This site asked a binder to cover a cluster of aromatic side chains while also accommodating the lysines, arginine and exposed backbone groups around them. Aromatic rings generally favor close nonpolar contact, whereas charged and polar groups need partners once they lose their water. The target was a type II toxin-antitoxin system antitoxin SocA domain-containing protein from Mesomycoplasma lagogenitalium, and the binder was a nanobody (VHH).

Target sequence: MNKFKPISALLFFETFLKYCNLKKFKDWNLLTWQQKMLFFTHWAVLKKFDISLFKEEFKAFYFGTNILEVFWKQKYTVFKSEDIEKTTESKIKRELSDKFNIEDKIIDYILSVWNKLGNLTREELVILAHQLNSWKDIYDENSVGKTITNNKMKEDNLDILEKYLDIK

Starting nanobody: QVQLVESGGGLVQAGGSLRLSCAASGYISIDYVFGWYRQAPGKERELVAGIDFGGRNTYYADSVKGRFTISRDNAKNTVYLQMNSLKPEDTAVYYCAAHDLEDYDLDYWGQGTQVTVSS

Co-folded model of the target and the binder:
């Protein structure tokens, strides 16, 4: 029985940054932008393939979803400009496949999600996260930081976004 | 504007306990998270423990799991670090910080409190 084992979002982000020219995206260096891109990557893969990509939990805060484990590590993760290589898409796919044992079709999909959402600002990504019932139903201003489960994410129904990300 | 003041540091023998306090003044948003950091001489500052505004989510560095407990008293606007089973390698200046989950440049830091653990 072959079951996908969820991966570290932190290690994925560090690997993905190393091989992707994220500086082309306006907000690439902002923690809120990074957090939302990780959320939407996980959300989209879950919706498209019914696969839990990341092992970390997503928490509901006022400015949307956060992986607190990644946030704490991001304060001390330093990526120098020379660490971000210009490389081919096929090399990115090989590195992700080798390190995480992810099928090529899923990697292709992840790359398409980043190309489609990456040009959104952190504010636009927050607005997008706020439209999801998974955030709206779980966010509690009197008790912030509640977990947004995969089951709640699967119940999301935002037609425009799902069509844009080739889920529907 | 937020100000953070640490207290509770000192000299303690190995195996002992200390409780650090971080009193916050000023307005703190519900999207802030709080961290205790430490820096030993010649080493980089490292995160020790973290807690969100409501106290629901906590984080611990592997080196302190099971020995240290972070907590928050919202009424006193104070974050605590209970440090048990202290070891000489826990010797450091301990800093309290508040971090805004929205704006990565909005960090507030205390001045630090020395913890020294003798063998």
């Amino acid at each position: 029985m072959n079951k996908f084992k969820p991966i570290s979002a932190l290690l994925f982000f560090e690997t993905f940054l190393k091989y992707c020219n994220l500086k082309k995206f306006k907000d690439w260096n902002l923690l809120t932008w990074q957090q939302k891109m990780l959320f939407f990557t996980h959300w989209a893969v879950l919706k498209k393939f019914d696969i839990s990509l990341f092992k970390e939990e997503f928490k509901a805060f006022y400015f949307g979803t956060n992986i607190l484990e990644v946030f704490w590590k991001q304060k001390y993760t330093v990526f120098k400009s020379e660490d971000i290589e210009k490389t081919t898409e096929s090399k990115i796919k090989r590195e992700l496949s080798d390190k995480f044992n992810i099928e090529d079709k899923i990697i292709d999909y992840i790359l398409s999600v980043w190309n489609k959402l990456g040009n959104l600002t952190r504010e636009e990504l927050v607005i997008l996260a706020h439209q999801l019932n998974s955030w709206k139903d779980i966010y509690d201003e009197n008790s912030v930081g509640k977990t947004i489960t995969n089951n709640k994410m699967k119940e999301d129904n935002l037609d425009i976004l799902e069509k844009y990300l080739d889920i529907k | 504007q937020v100000q953070l003041v640490e207290s509770g540091g000192g000299l303690v023998q190995a195996g002992g306990s200390l409780r650090l306090s971080c009193a916050a003044s000023g307005y703190i948003s519900i999207d802030y998270v709080f961290g205790w950091y430490r820096q030993a001489p010649g080493k980089e500052r490292e995160l020790v423990a973290g807690i969100d505004f409501g106290g629901r989510n906590t984080y611990y560095a592997d080196s302190v799991k099971g020995r240290f407990t972070i907590s928050r008293d919202n009424a006193k606007n104070t974050v605590y670090l209970q440090m048990n089973s202290l070891k000489p390698e826990d010797t450091a200046v301990y800093y309290c910080a508040a971090h805004d989950l929205e704006d990565y440049d909005l960090d507030y830091w205390g001045q630090g409190t020395q913890v020294t653990v003798s063998s």

All structures and binding effects described here were computed rather than measured. Residues are numbered sequentially along each chain, not by an antibody scheme.

In the starting model, binder residues V33, L47, Y59, H99 and L101 gathered around target F71 and W72, while binder D31 lay against target F61, Y62 and F63. Binder E102 and D107 formed salt bridges with target R122 and K75, respectively. In each round, a script chose a mutation and applied it to the incumbent, the best design so far.

## Round 1: R56W

R56W in CDR2 was predicted to impair binding, and the starting design remained the incumbent. The arginine had hydrogen-bonded to target S143 and rested against G145 and K146, close to the lysine's positive charge. Tryptophan removed that like-charge pairing and kept the S143 bond, but the G145 contact disappeared, as did a backbone hydrogen bond from binder L101 to target T32. Those losses may have outweighed any electrostatic relief.

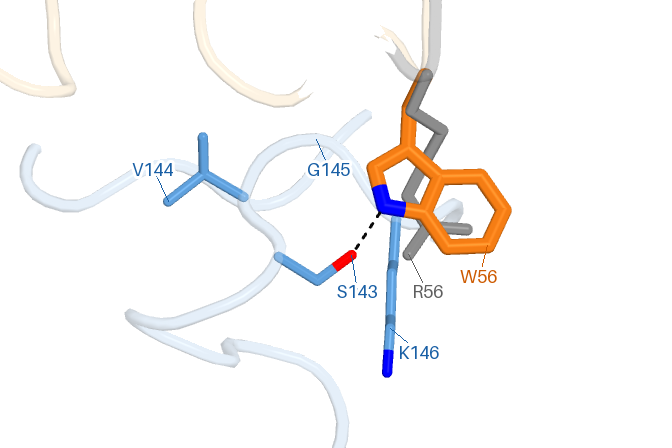
R56W beside target S143, V144, G145 and K146, with the old side chain gray, the new one orange and target residues blue. These views use one predicted model apiece and draw its polar contacts as dashes; the text goes by what most predictions agree on, which may be fewer bonds.

## Round 2: G50L

With G50L, predicted affinity was far lower, so the mutation was dropped. This CDR2 glycine had only grazed target W72, and the leucine variant could not be placed reliably on the target. A plausible reading is that the position had no room for a branched side chain.

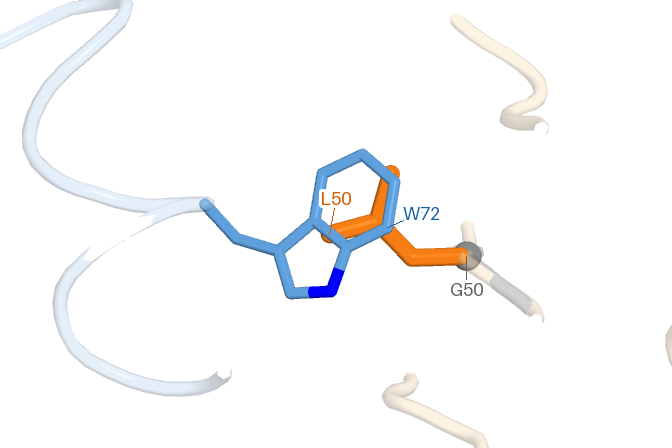
G50L near target W72, with the variant laid onto the earlier design's pose.

## Round 3: D31F

D31F underperformed badly in silico and was rejected. In CDR1, the aspartate had contacted target F61, Y62 and F63, hydrogen-bonding to the backbone of Y62 and F63. A phenylalanine side chain cannot make such bonds and adds a rigid ring. The variant gave no dependable binding geometry, leaving it unclear whether bulk or lost polarity mattered more.

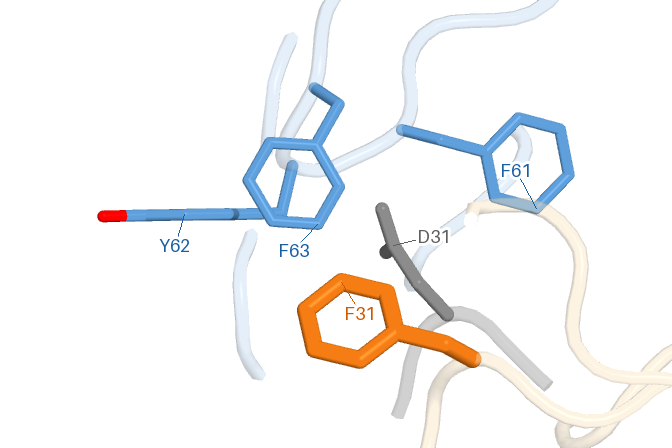
D31F alongside target F61, Y62 and F63.

## Round 4: I30R

I30R was expected to enhance affinity, and this variant became the incumbent. The CDR1 isoleucine had simply leaned on target V144. Arginine preserved that contact and added a hydrogen bond to the backbone of target E141, although binder Y59 lost its hydrogen bond to target K73. Arginine probably suited the spot because its aliphatic stem can cover a valine while its tip reaches a carbonyl.

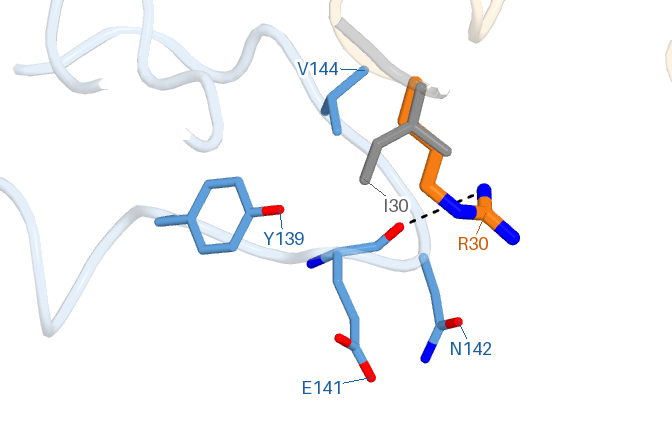
I30R with target Y139, E141, N142 and V144.

## Round 5: D100Y

Predicted affinity was higher with D100Y, which was carried forward alongside I30R. The CDR3 aspartate had made only marginal contact with target F71, and tyrosine lightly brushed both F63 and F71. Meanwhile, binder D31 lost its packing against target F61 and Y62 and its hydrogen bond to the F63 backbone. These contacts did not explain the gain, though removing a charge beside aromatic rings may have lowered the cost of shedding water.

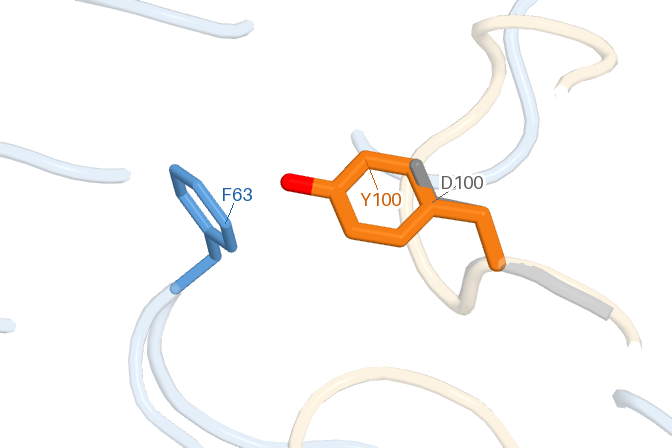
D100Y next to target F63.

## Round 6: E102I

E102I was expected to reduce affinity and was not kept. In the incumbent, this CDR3 glutamate hydrogen-bonded to target T32 and lay against F63. Isoleucine touched both residues but gave up the hydrogen bond. Elsewhere, binder D103 gained a salt bridge to target R122, and binder Y59 lost contact with target K73. The result suggested that nonpolar contact was a poor substitute for a polar partner at T32.

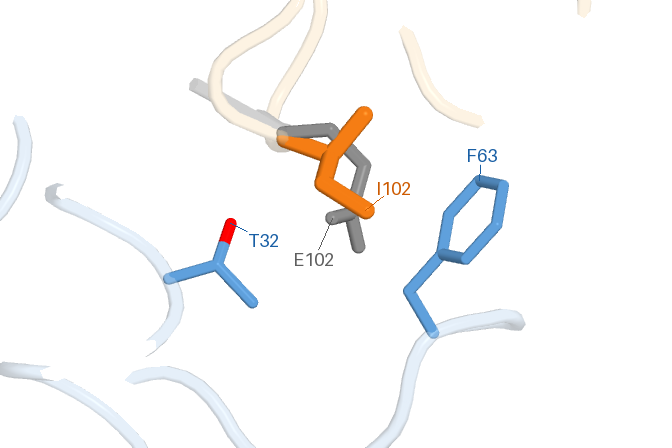
E102I with target T32 and F63.

## Round 7: D52K

D52K was predicted to impair binding severely, and the incumbent stood. The CDR2 aspartate had sat just within reach of target F61, L68, V144 and G145. No trustworthy complex emerged with lysine. Its greater length, its reversed charge near a lysine-bearing surface, or both could have been responsible.

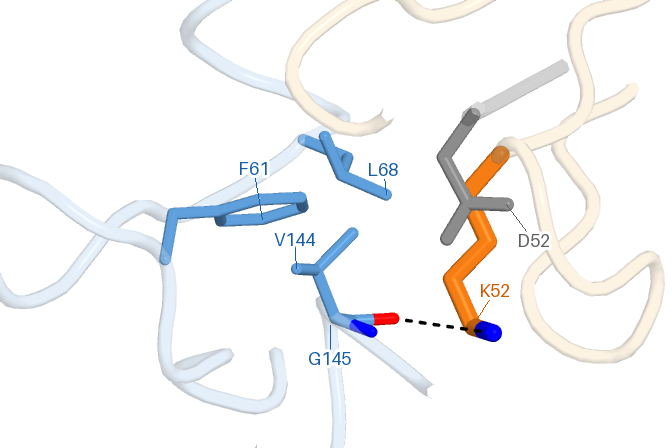
D52K among target F61, L68, V144 and G145.

## Round 8: D31M

D31M left predicted affinity essentially unchanged, so aspartate stayed. By now D31 was packing only against target F63, whereas methionine reached Y62 as well. Binder E102 gained a salt bridge to target R122, binder D103 picked up contacts with target T32 and R122, and binder Y59 lost its contact with target K73.

Aspartate therefore seemed dispensable in this incumbent. A flexible chain may have fitted where the ring of round 3 did not, although the two mutations were made in different backgrounds.

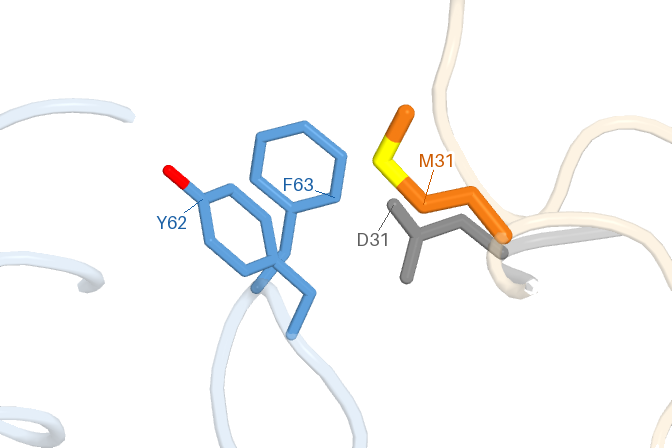
D31M beside target Y62 and F63.

## Round 9: R56Y

R56Y underperformed the incumbent in silico and was discarded. Tyrosine stayed against target K146 but lost arginine's hydrogen bond to S143 and its contact with G145. New contacts from binder F53 to target V144 and from binder Y104 to target Q74 apparently did not compensate. Both aromatic replacements had now lost G145, suggesting that arginine's fit along this loop was worth the nearby like charge.

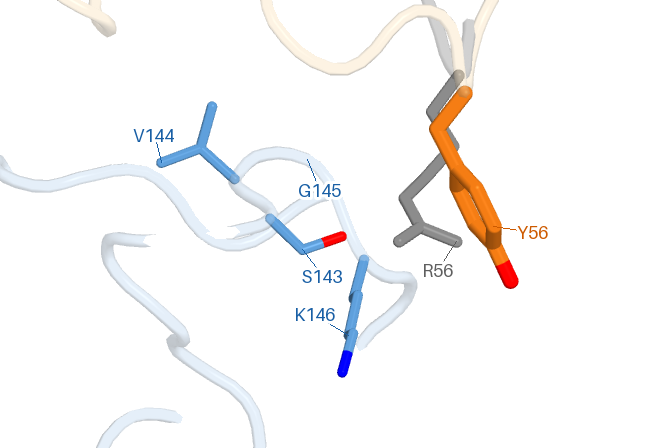
R56Y with target S143, V144, G145 and K146.

## Round 10: D103N

D103N made no appreciable difference to predicted binding, and the incumbent was retained. Aspartate and asparagine alike only skimmed target L31. The charge at this CDR3 position seemed to matter little in this background.

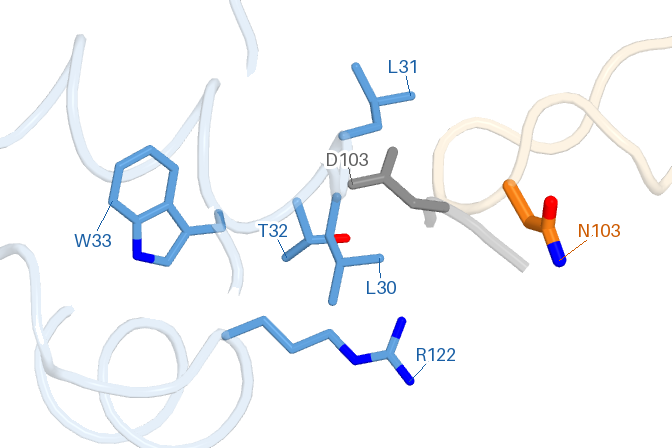
D103N near target L30, L31, T32, W33 and R122.

## Round 11: L101W

Predicted affinity fell sharply with L101W, so leucine was kept. From CDR3, it had nestled against target F61 and F71. Tryptophan held on to F71 but exchanged F61 for N66. Other binder residues shifted too: Y100 gained a backbone hydrogen bond to target K75 and D103 a salt bridge to target R122, while R56 and Y59 lost contact with target G145 and K73, respectively. Such scattered changes suggested that the large ring had disturbed the overall fit.

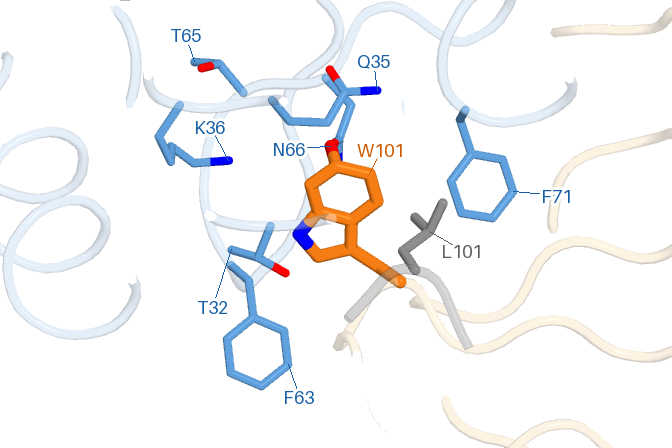
L101W amid target residues including T32, F63, N66 and F71.

## Round 12: G35R

G35R was expected to reduce affinity greatly and was set aside. The CDR1 glycine had hardly reached target W72. Arginine contacted target F71, W72 and K75 and hydrogen-bonded to the backbone of F71 and W72, while binder H99 lost its contact with W72. The richer contacts did not account for the outcome. Crowding, or the cost of burying a charge against the aromatic patch, may have dominated.

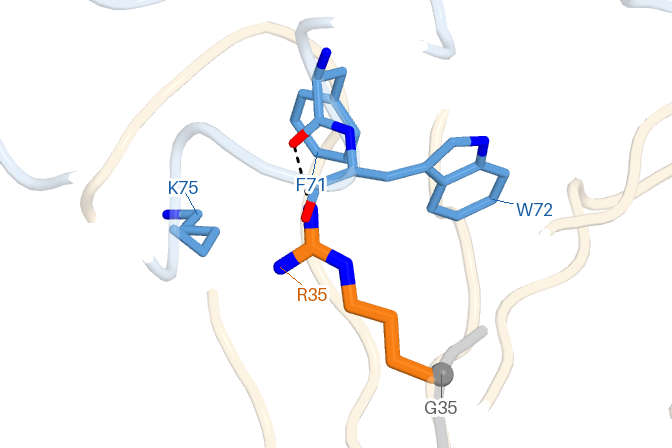
G35R with target F71, W72 and K75.

## Round 13: V33G

For V33G, predicted affinity was lower, and valine stayed in CDR1. It had pressed against target F71 and W72, whereas glycine retained only a glancing contact with W72. Removing the side chain probably left part of the aromatic surface uncovered.

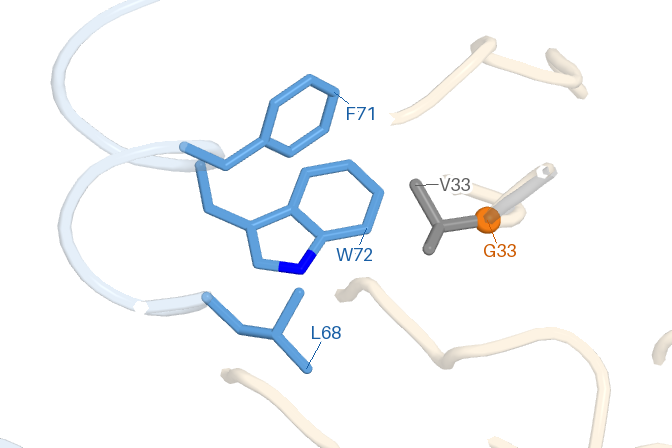
V33G near target L68, F71 and W72.

## Round 14: D105G

D105G was predicted to improve binding and joined I30R/D100Y in the incumbent. Neither residue at this CDR3 position made persistent contact with the target. Nearby, however, binder E102 gained packing and a salt bridge with target R122, and binder D103 gained a hydrogen bond to target T32. Binder Y37 and Y59 lost contact with target Y76 and K73, respectively.

Glycine may have let the loop settle more comfortably. Similar contacts had appeared with D31M without a predicted benefit, so they were probably not the whole explanation.

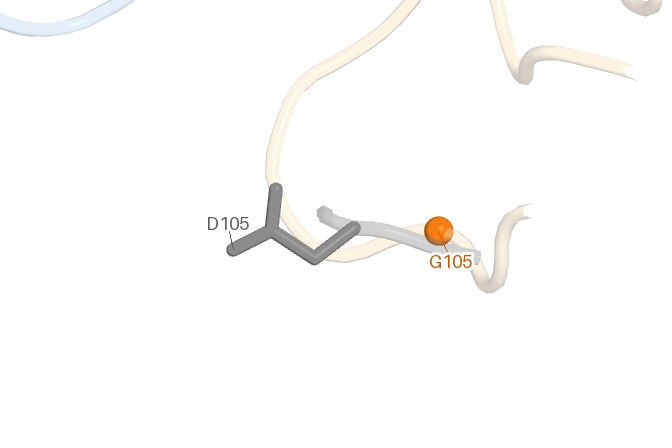
D105G with the old binder laid onto the new pose and no target residue close enough to draw.

## Round 15: Y59F

Y59F performed on a par with the incumbent in silico and was not adopted. Either ring at this CDR2 position rested on target W72, suggesting that the hydroxyl contributed little by this stage.

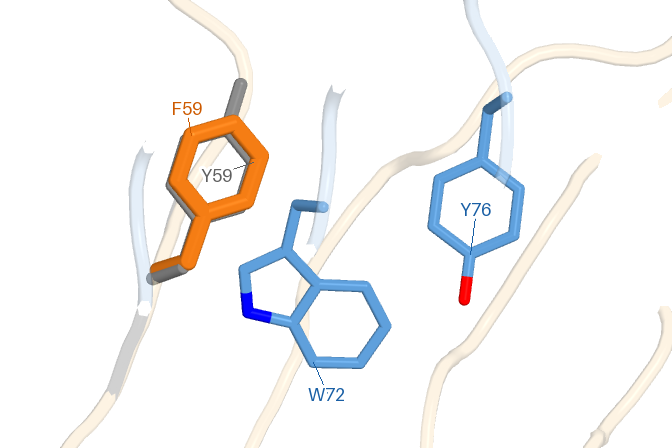
Y59F beside target W72 and Y76.

## The resulting design and what the target favored

The best design overall was I30R/D100Y/D105G, whose predicted binding was far better than that of the starting nanobody.

Final sequence: QVQLVESGGGLVQAGGSLRLSCAASGYISRDYVFGWYRQAPGKERELVAGIDFGGRNTYYADSVKGRFTISRDNAKNTVYLQMNSLKPEDTAVYYCAAHYLEDYGLDYWGQGTQVTVSS

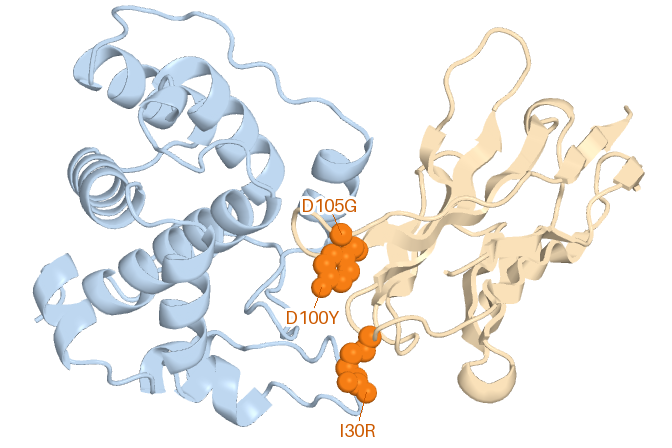
The whole final complex, with the target pale blue, the binder pale orange and the side chains changed by I30R/D100Y/D105G as orange spheres.

The predictions favored a closely fitted, largely nonpolar center. Binder V33, L47, H99, L101 and an aromatic ring at position 59 covered the patch formed by target F61, F71 and W72, and tyrosine was preferred to aspartate at binder position 100, beside target F63.

Around that center, they favored polar side chains with reach: arginines at binder positions 30 and 56 for the target loop from E141 to K146, and glutamate at 102 for target T32 and R122. Glycine at binder position 105 appeared to help indirectly. Binder N57 and D107 also supplied polar contacts, but were never varied. Methionine at binder position 31 and asparagine at 103 were tolerated when tried.

The changes to avoid in the binder, according to the models, were bulky replacements for G35 or G50, lysine at 52, phenylalanine at 31, tryptophan at 101, aromatics at 56, isoleucine at 102 and loss of the V33 side chain. Despite its aromatic surface, this target was predicted to reward side chains sized to the available space more than added bulk.